Interviewer: What is the target?

Designer: A family 3 extracellular solute-binding protein from Kangiellaceae, possibly one domain of it. The site spans helices, strands and loops, mixing aromatic and charged side chains. Every structure and outcome here is computed, not measured.

Interviewer: The target sequence is: MNRLSTLLLASTFFLAACGGGDTNPSTNETATNTNYDCVIKYGWEPRPPYQFLHNGEMQGIDVEIFKKAADSNQCNIQYVQKSWTELLTALEAGEIDVLGGATETPDRQVYADFSVPYRNESFSLFIRATSDFQDDSLASFLSGGNKVGITNDYYYGGDVYNLMNHPQYGPLFIDDNSGEQSFYNVIYSTIDGVLTDPIEGRYIIKRKGLDSQIKESNVKIPSENVSFMFSKEGLAPEKVKALQDTIKGMVTNNEVNPVMAKYQ

The starting binder, a nanobody, is: QVQLVESGGGLVQAGGSLRLSCAASGSKFTIETMGWYRQAPGKQRDFLAVIARAGATKYADSVKGRFTISRDNAKNTAYLQMNSLKVEDTAVYYCAAEASMRNAGHYWGQGTQVTVSS

Folding the sequences together gives this model.
């Protein structure tokens, strides 16, 4: 109980914004605009370059887009870190107000409202730079006996799902839960490729200087649209509508692409 | 992979009650939503009810007040309590679920027959 309280303080990410390179996140409440009387609880889990904590500051594509919408509506943001599964339950209960990077479904519409789609999510197969593989087929890669790293929390689409359930190819999919670590696993040959969002993958390669060791192959997995997902039990409906309208304006005015370009 | 197994179907007289169960198994993923649909011969599959993990629900107008959806998160099981059954409720009843993935994986059961006799 007392050790859980200590771990909770560390796991709640309540750290001062200053303190020099600490990996513990902090809420941005100390850097907020005191003239604003609205607070939006933004649920997140780390997913660079989309949303992440760096030097005590929340950063990323999704964070910048939502922050512009919140500022336009005179709202501060309180960041709440949870796992994806916990975020969905918290959003349903109104314990958080919004998530980014979510797929809209009829079932989710029972407890949430959605912005217009503001970006796509897709996957590329990233392989060793020395590989001679040039086909654009994941099945072709697997037929060579190559192991493919995947992340537990993603649905890669129907074709990949069928390959993952295939008697011969299924065992070649390796559950590999770290984006950056998966690239090192490719380099060290414990896996032969990894399915990663191409923006995330290029970000890792650039940031870690892996250009000579990892490359993006010709295997592309089709994109899907993602939106901000708003609790029906959180913010007032008129506030959600105003945020939705602001995000729609940002999409139609091409304000998203410049933000995405900053992280490439 | 997620498997959904319905049970509790059968023959019941009009005005009676029946309780369907749907157990989800075989997934590392948390089940975000569970729901019930039905399909009578020659008709499209109709939505009946859905329940989210913290208890948010939606019902089709045709069953509101007669049917109640519930779930036991520890058992990954959803229930459909059907009261005041009518001959028109005769159908194959399907369980559906969505997993807690960012892009939501959707799954169907094989169905259970419910027959309401006059």

How are residues identified?

Designer: Sequentially along each chain, without antibody numbering. Changes are always in the binder, and the residues they touch are the target's.

Interviewer: Rate p.Arg102Val. This CDR3 arginine forms a salt bridge with Glu45, lies against Arg47 and Trp84, and makes backbone hydrogen bonds to Thr103 and Arg108.

Designer: Very harmful, the prediction says. Valine keeps only Trp84, probably lacking the reach and charge this polar pocket needs.

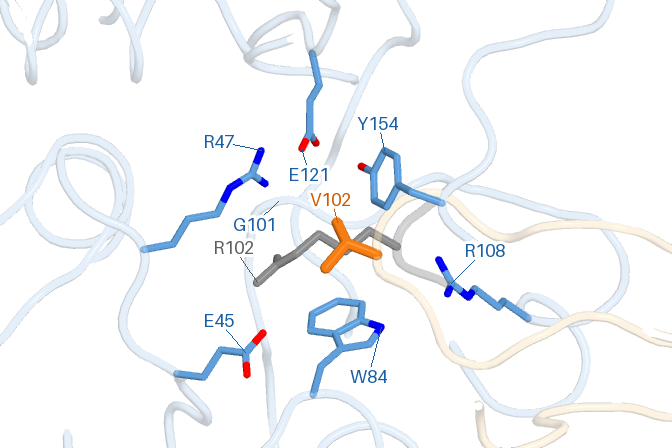
The p.Arg102Val change near target Glu45, Arg47 and Trp84, with the old side chain gray, the new one orange and target residues blue. These views use one predicted model apiece and draw its polar contacts as dashes; the text counts only contacts that most of the models share.

Interviewer: What's the verdict on p.Ala54Leu in CDR2? Alanine touches Glu92 and hydrogen-bonds to it through the backbone.

Designer: Favourable: predicted binding improves, making this the incumbent, our best so far. Leucine keeps that bond and also reaches Thr89 and Ala93. Covering more helix apparently outweighs a few contacts lost elsewhere.

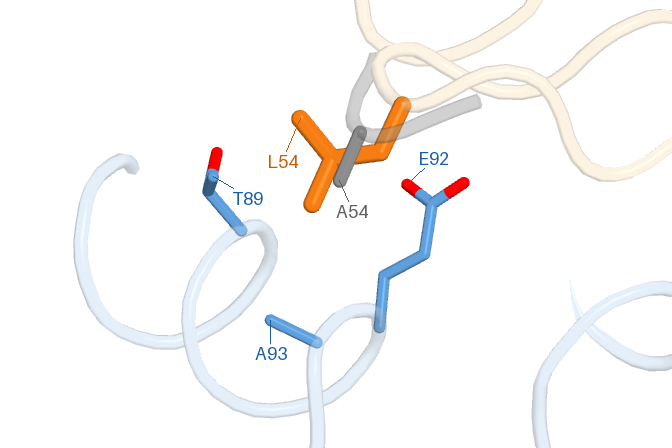
The p.Ala54Leu change beside target Thr89, Glu92 and Ala93.

Interviewer: Tag p.Arg102Lys/p.Asn103Asp as better, worse or tie. Arginine now touches Arg47, Trp84 and Tyr154, while asparagine meets Tyr154 and bonds to Tyr155's backbone.

Designer: Far worse, as modelled. Lysine pairs with Glu121, but the aromatic contacts vanish, and aspartate sits near that same glutamate, probably repelling it. Either change could be responsible.

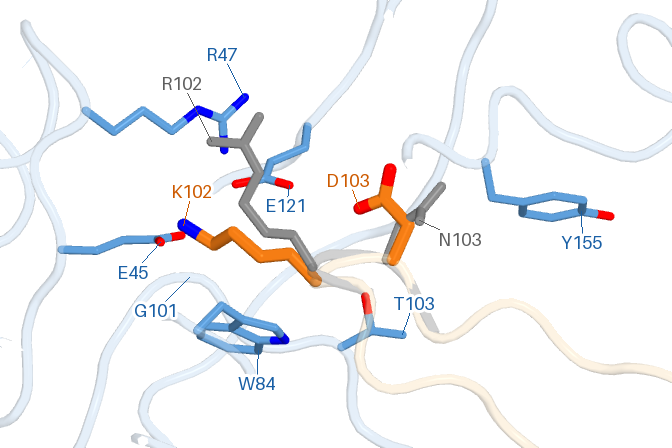
The p.Arg102Lys/p.Asn103Asp changes near target Arg47, Glu121 and Tyr155.

Interviewer: Rate p.Thr30Ile/p.Ser100Arg, in CDR1 and CDR3. Both original residues rest on Thr85.

Designer: Harmful, by prediction. Both still touch Thr85, and arginine adds Leu88, a hydrogen bond to Thr89 and a salt bridge with Glu92. However, binder Glu32, Leu54 and Gly55 lose contacts with those same residues, suggesting competition for the helix.

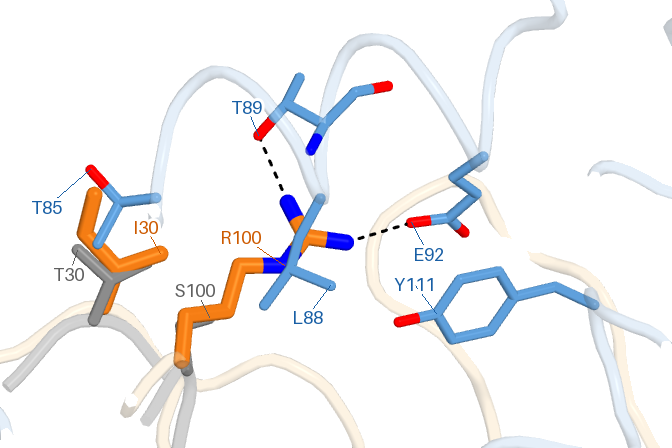
The p.Thr30Ile/p.Ser100Arg changes near target Thr85, Thr89 and Glu92.

Interviewer: And the verdict on p.Leu54Glu? Leucine covers Thr89, Glu92 and Ala93.

Designer: Unfavourable, with much weaker predicted binding and no reliable placement of the binder. An acid beside target Glu92 plausibly trades packing for repulsion.

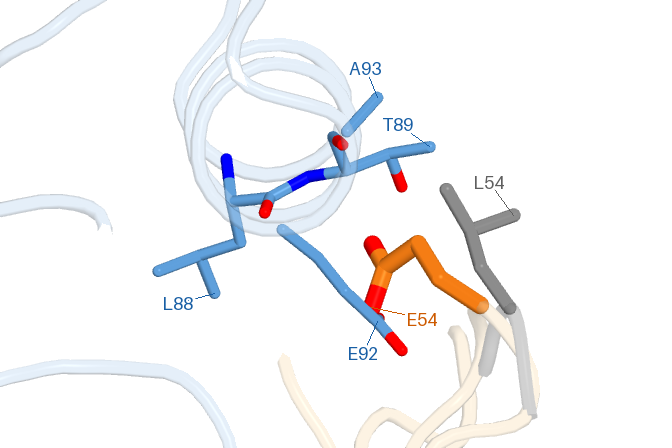
The p.Leu54Glu variant laid onto the earlier pose, near target Thr89, Glu92 and Ala93.

Interviewer: Better, worse or tie for p.Glu32Gly/p.Ala99Met? The CDR1 glutamate touches Leu88, hydrogen-bonds to Tyr111 and lies near the like-charged Glu92. Alanine has no stable partner.

Designer: A predicted tie, so the incumbent stays. Glycine loses those contacts, methionine grazes Arg108, and binder Glu98 gains a salt bridge with Arg108. Losses and gains may cancel.

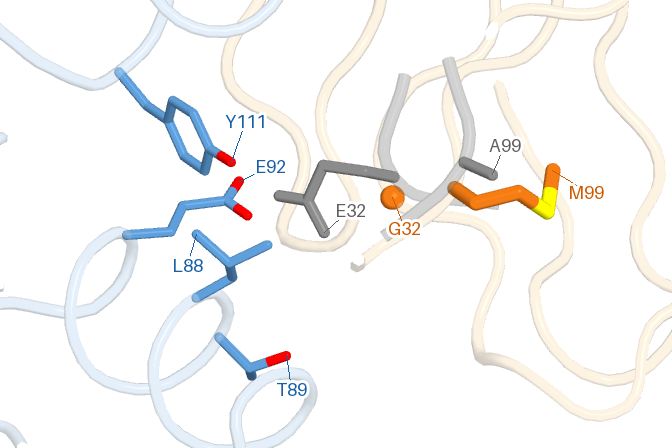
The p.Glu32Gly/p.Ala99Met changes with target Leu88, Glu92 and Tyr111.

Interviewer: Rate p.Thr30Pro/p.Gly105Pro. Threonine rests on Thr85, and the CDR3 glycine hardly reaches Tyr155.

Designer: Beneficial in the prediction, so both join Leu54 in the incumbent. Pro30 keeps Thr85, and Pro105 settles against Tyr155. Binder Arg102 leaves Trp84 and gains salt bridges with Glu121 and Asp153. Proline restricts the backbone and may steady these loops, though neither change can take sole credit.

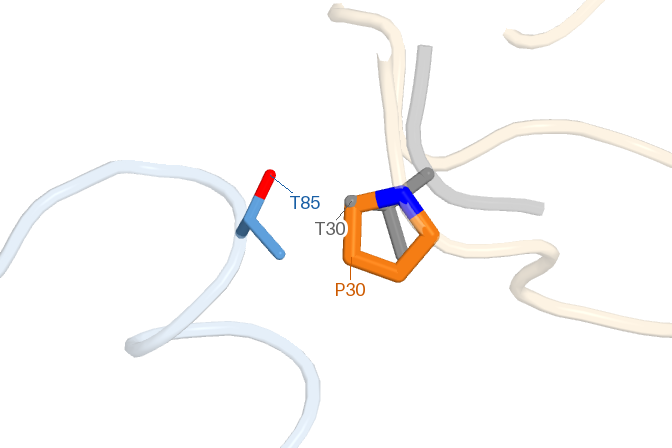
The p.Thr30Pro change beside target Thr85.

Interviewer: What's the verdict on p.Ala104Gln/p.Pro105Tyr? Alanine skims target Thr105 and Arg108, and proline lies on Tyr155.

Designer: Unfavourable: weaker binding is expected. Glutamine meets Thr105 and tyrosine keeps Tyr155, but binder Arg102 loses Tyr154 and binder Asn103 loses Thr103. Added bulk or lost rigidity may unsettle the loop.

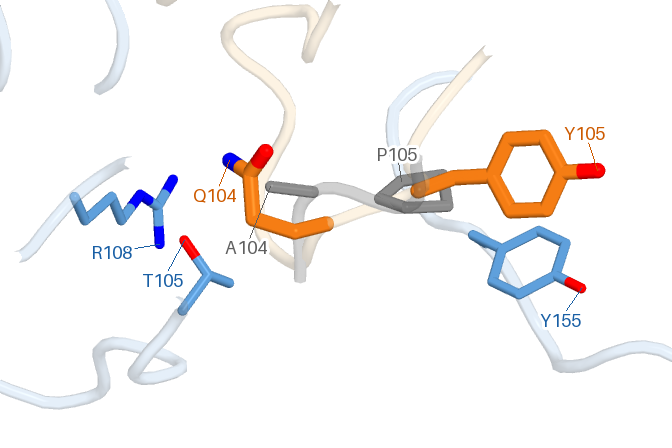
The p.Ala104Gln/p.Pro105Tyr changes near target Thr105, Arg108 and Tyr155.

Interviewer: Tag p.Leu54Asp/p.Ser100Lys. Leucine sits on the helix around Glu92, serine on Thr85.

Designer: Far worse, as computed, with no dependable pose. Repulsion from Glu92 would fit the earlier glutamate result, but lysine may contribute too.

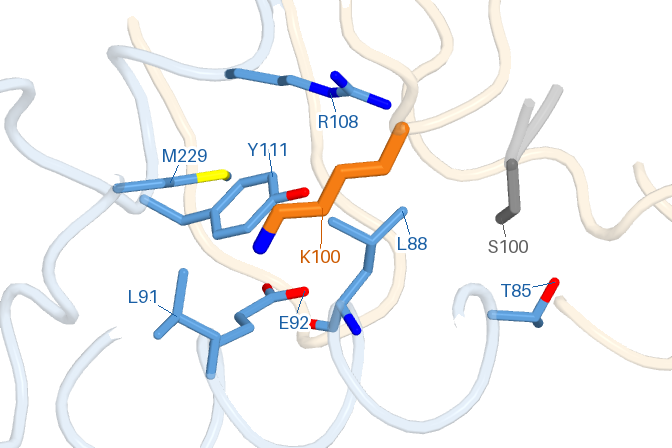
The p.Ser100Lys change laid onto the earlier pose, near target Thr85, Leu88 and Glu92.

Interviewer: Rate p.Ala52Val. This CDR2 alanine lies against Tyr111.

Designer: Very harmful to predicted binding. Valine adds Glu92 and Val110, yet binder Glu32 loses packing against Arg108 and Tyr111, and binder Val50 loses Asp107. The branched side chain probably wedges a close fit apart.

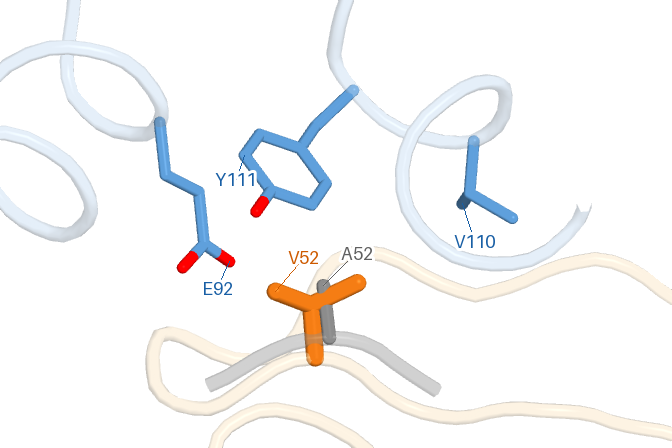
The p.Ala52Val change beside target Glu92, Val110 and Tyr111.

Interviewer: Your verdict on p.Leu54Phe/p.Gly55Ser? Both current residues make backbone hydrogen bonds to Glu92, and leucine also covers Thr89 and Ala93.

Designer: Unfavourable, with weaker modelled binding. Phenylalanine keeps leucine's contacts, but Ser55 and binder Ala56 lose their bonds to Glu92. Despite gains elsewhere, the turn may be distorted by the larger ring or by losing glycine's flexibility.

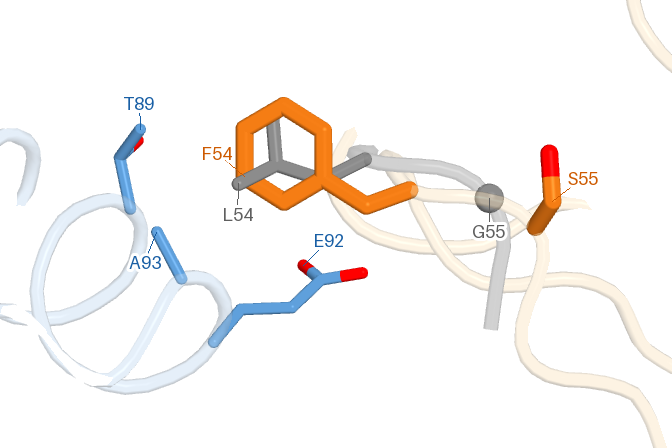
The p.Leu54Phe/p.Gly55Ser changes beside target Thr89, Glu92 and Ala93.

Interviewer: Tag p.Phe29Tyr/p.Thr57Leu. Phenylalanine leans on Asn152 and Asp153, while threonine only brushes Val110.

Designer: A computed tie, and neither is kept. Both replacements make the same contacts as before, and extra packing by binder Ala56 brings no evident benefit.

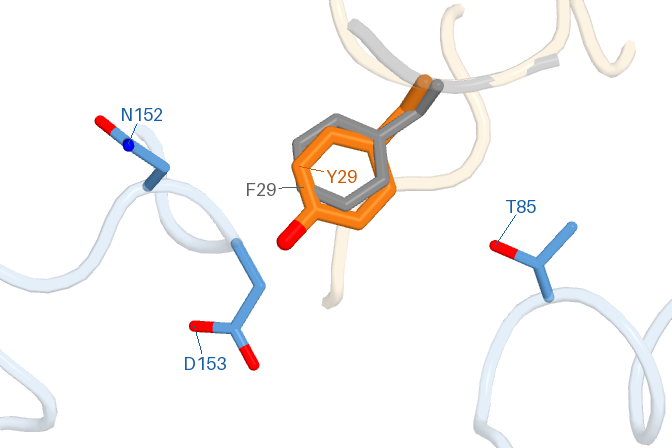
The p.Phe29Tyr change near target Asn152 and Asp153.

Interviewer: Rate p.Thr57Val alone, at that glancing contact with Val110.

Designer: Neutral, the prediction suggests, so threonine stays. Valine is just as peripheral, which probably explains the indifference. Binder Arg102 loses its salt bridge with Asp153 at no apparent cost.

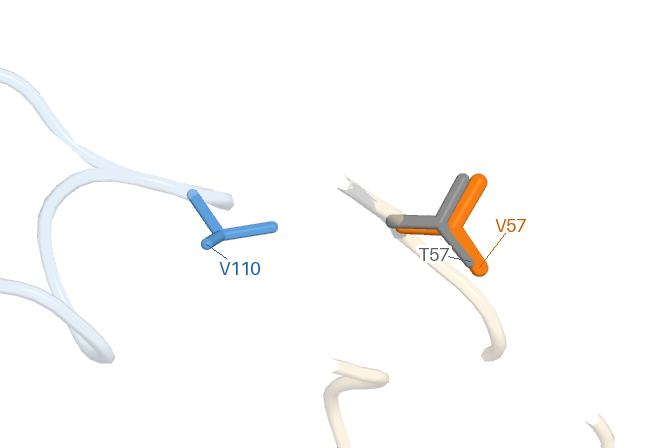
The p.Thr57Val change near target Val110.

Interviewer: What's the verdict on p.Met101His? Methionine lies along Asp153, Tyr154 and Tyr155, with backbone bonds to Trp84 and Arg108.

Designer: Unfavourable: predicted binding weakens. Histidine retains only Tyr154 and Arg108, and binder Arg102 swaps Glu121 and Asp153 for Glu45 and Trp84. A rigid polar ring probably follows this surface less well than flexible methionine.

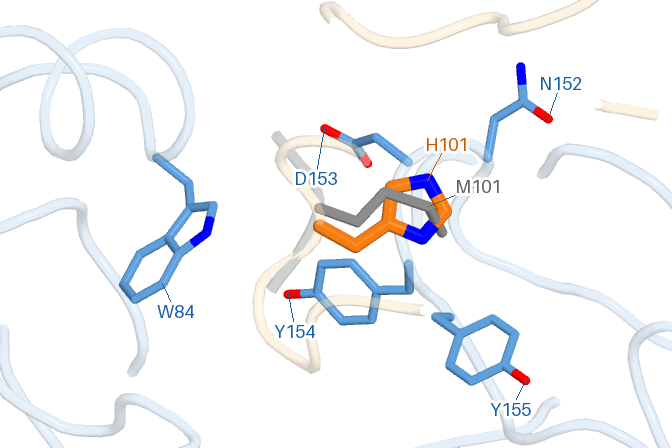
The p.Met101His change near target Trp84, Asp153, Tyr154 and Tyr155.

Interviewer: Tag p.Asn103Asp by itself. Asparagine touches Thr103, Tyr154 and Tyr155, hydrogen-bonding to Glu224 and the Tyr155 backbone.

Designer: Worse, as predicted. Aspartate keeps only the packing against Tyr155. The likely reason is that it cannot donate hydrogen bonds as the amide does, and it puts negative charge beside Glu224.

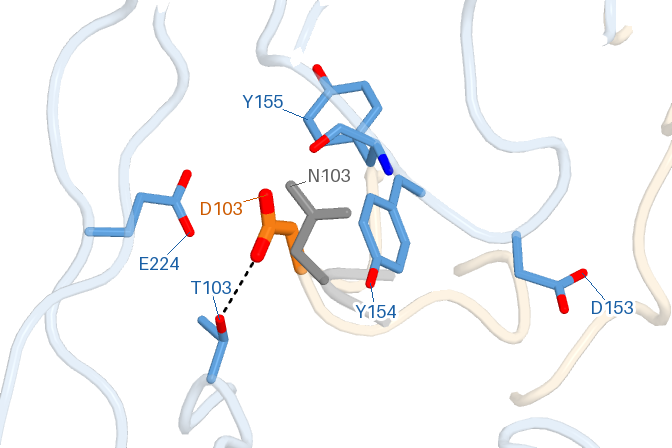
The p.Asn103Asp change near target Tyr154, Tyr155 and Glu224.

Interviewer: Rate p.Glu32Ile. In this incumbent, glutamate touches Leu88, hydrogen-bonds to Tyr111 and forms a salt bridge with Arg108.

Designer: Harmful, going by the prediction. Isoleucine touches Leu88 and Tyr111 without either polar link, and CDR3 contacts shift. Since glycine ties in the earlier double variant, awkward branching may matter as well as the lost bonds.

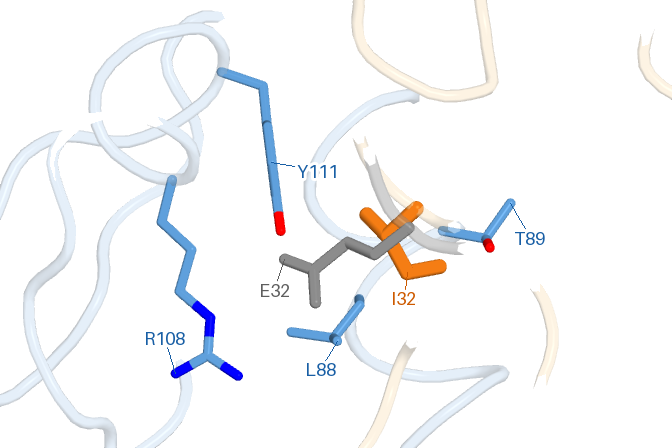
The p.Glu32Ile change beside target Leu88, Arg108 and Tyr111.

Interviewer: And the verdict on p.Thr33Pro/p.Leu54Gly? Threonine hydrogen-bonds to Asp107, and leucine covers Thr89, Glu92 and Ala93.

Designer: Strongly unfavourable in the prediction, with no trustworthy pose. Proline removes a hydroxyl and glycine removes the packing side chain, so either or both could explain it.

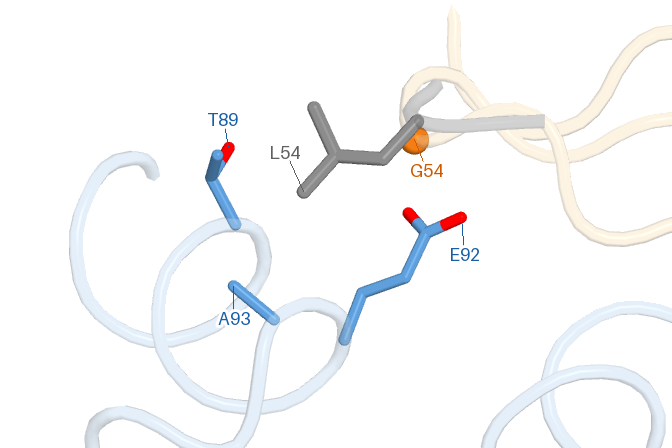
The p.Leu54Gly change laid onto the earlier pose, near target Thr89, Glu92 and Ala93.

Interviewer: Which design comes out best overall?

Designer: The one carrying p.Thr30Pro/p.Ala54Leu/p.Gly105Pro. It is predicted to bind far better than the start, with a confidently modelled interface.

Its sequence is: QVQLVESGGGLVQAGGSLRLSCAASGSKFPIETMGWYRQAPGKQRDFLAVIARLGATKYADSVKGRFTISRDNAKNTAYLQMNSLKVEDTAVYYCAAEASMRNAPHYWGQGTQVTVSS

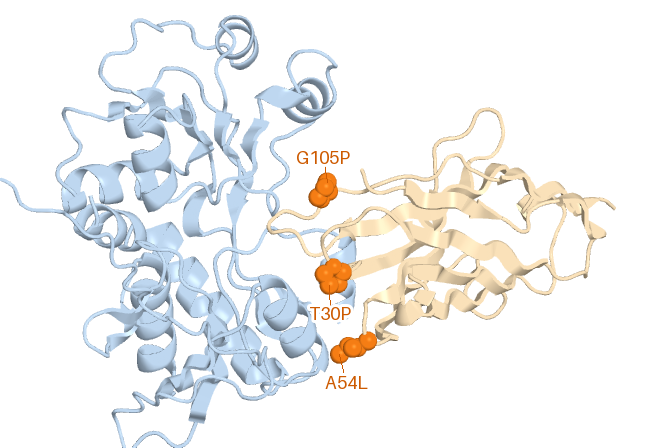
The final complex, with the target pale blue, the binder pale orange and the side chains from p.Thr30Pro/p.Ala54Leu/p.Gly105Pro as orange spheres.

Interviewer: So what does this target want from a binder?

Designer: In CDR3, the predictions favour flexible, hydrophobic Met101 along target Tyr154 and Tyr155, long, positive Arg102 reaching target Glu121 and Asp153, and the neutral amide of Asn103 beside target Glu224. They also favour prolines at binder positions 30 and 105, supported as a pair.

In CDR2, they favour small Ala52 against target Tyr111, and Leu54 on the helix, in a Gly55 turn whose backbone holds target Glu92. In CDR1, Glu32 is preferred to isoleucine beside target Arg108, and Thr33 bonds to target Asp107, though its contribution is never isolated. Binder position 57 looks tolerant, and position 29 appears to accept either phenylalanine or tyrosine.

The predictions argue against acids at binder positions 54 and 103, valine at 52 or 102 and, less certainly, long positive side chains at 100. They favour added contact that leaves the neighbouring loops seated.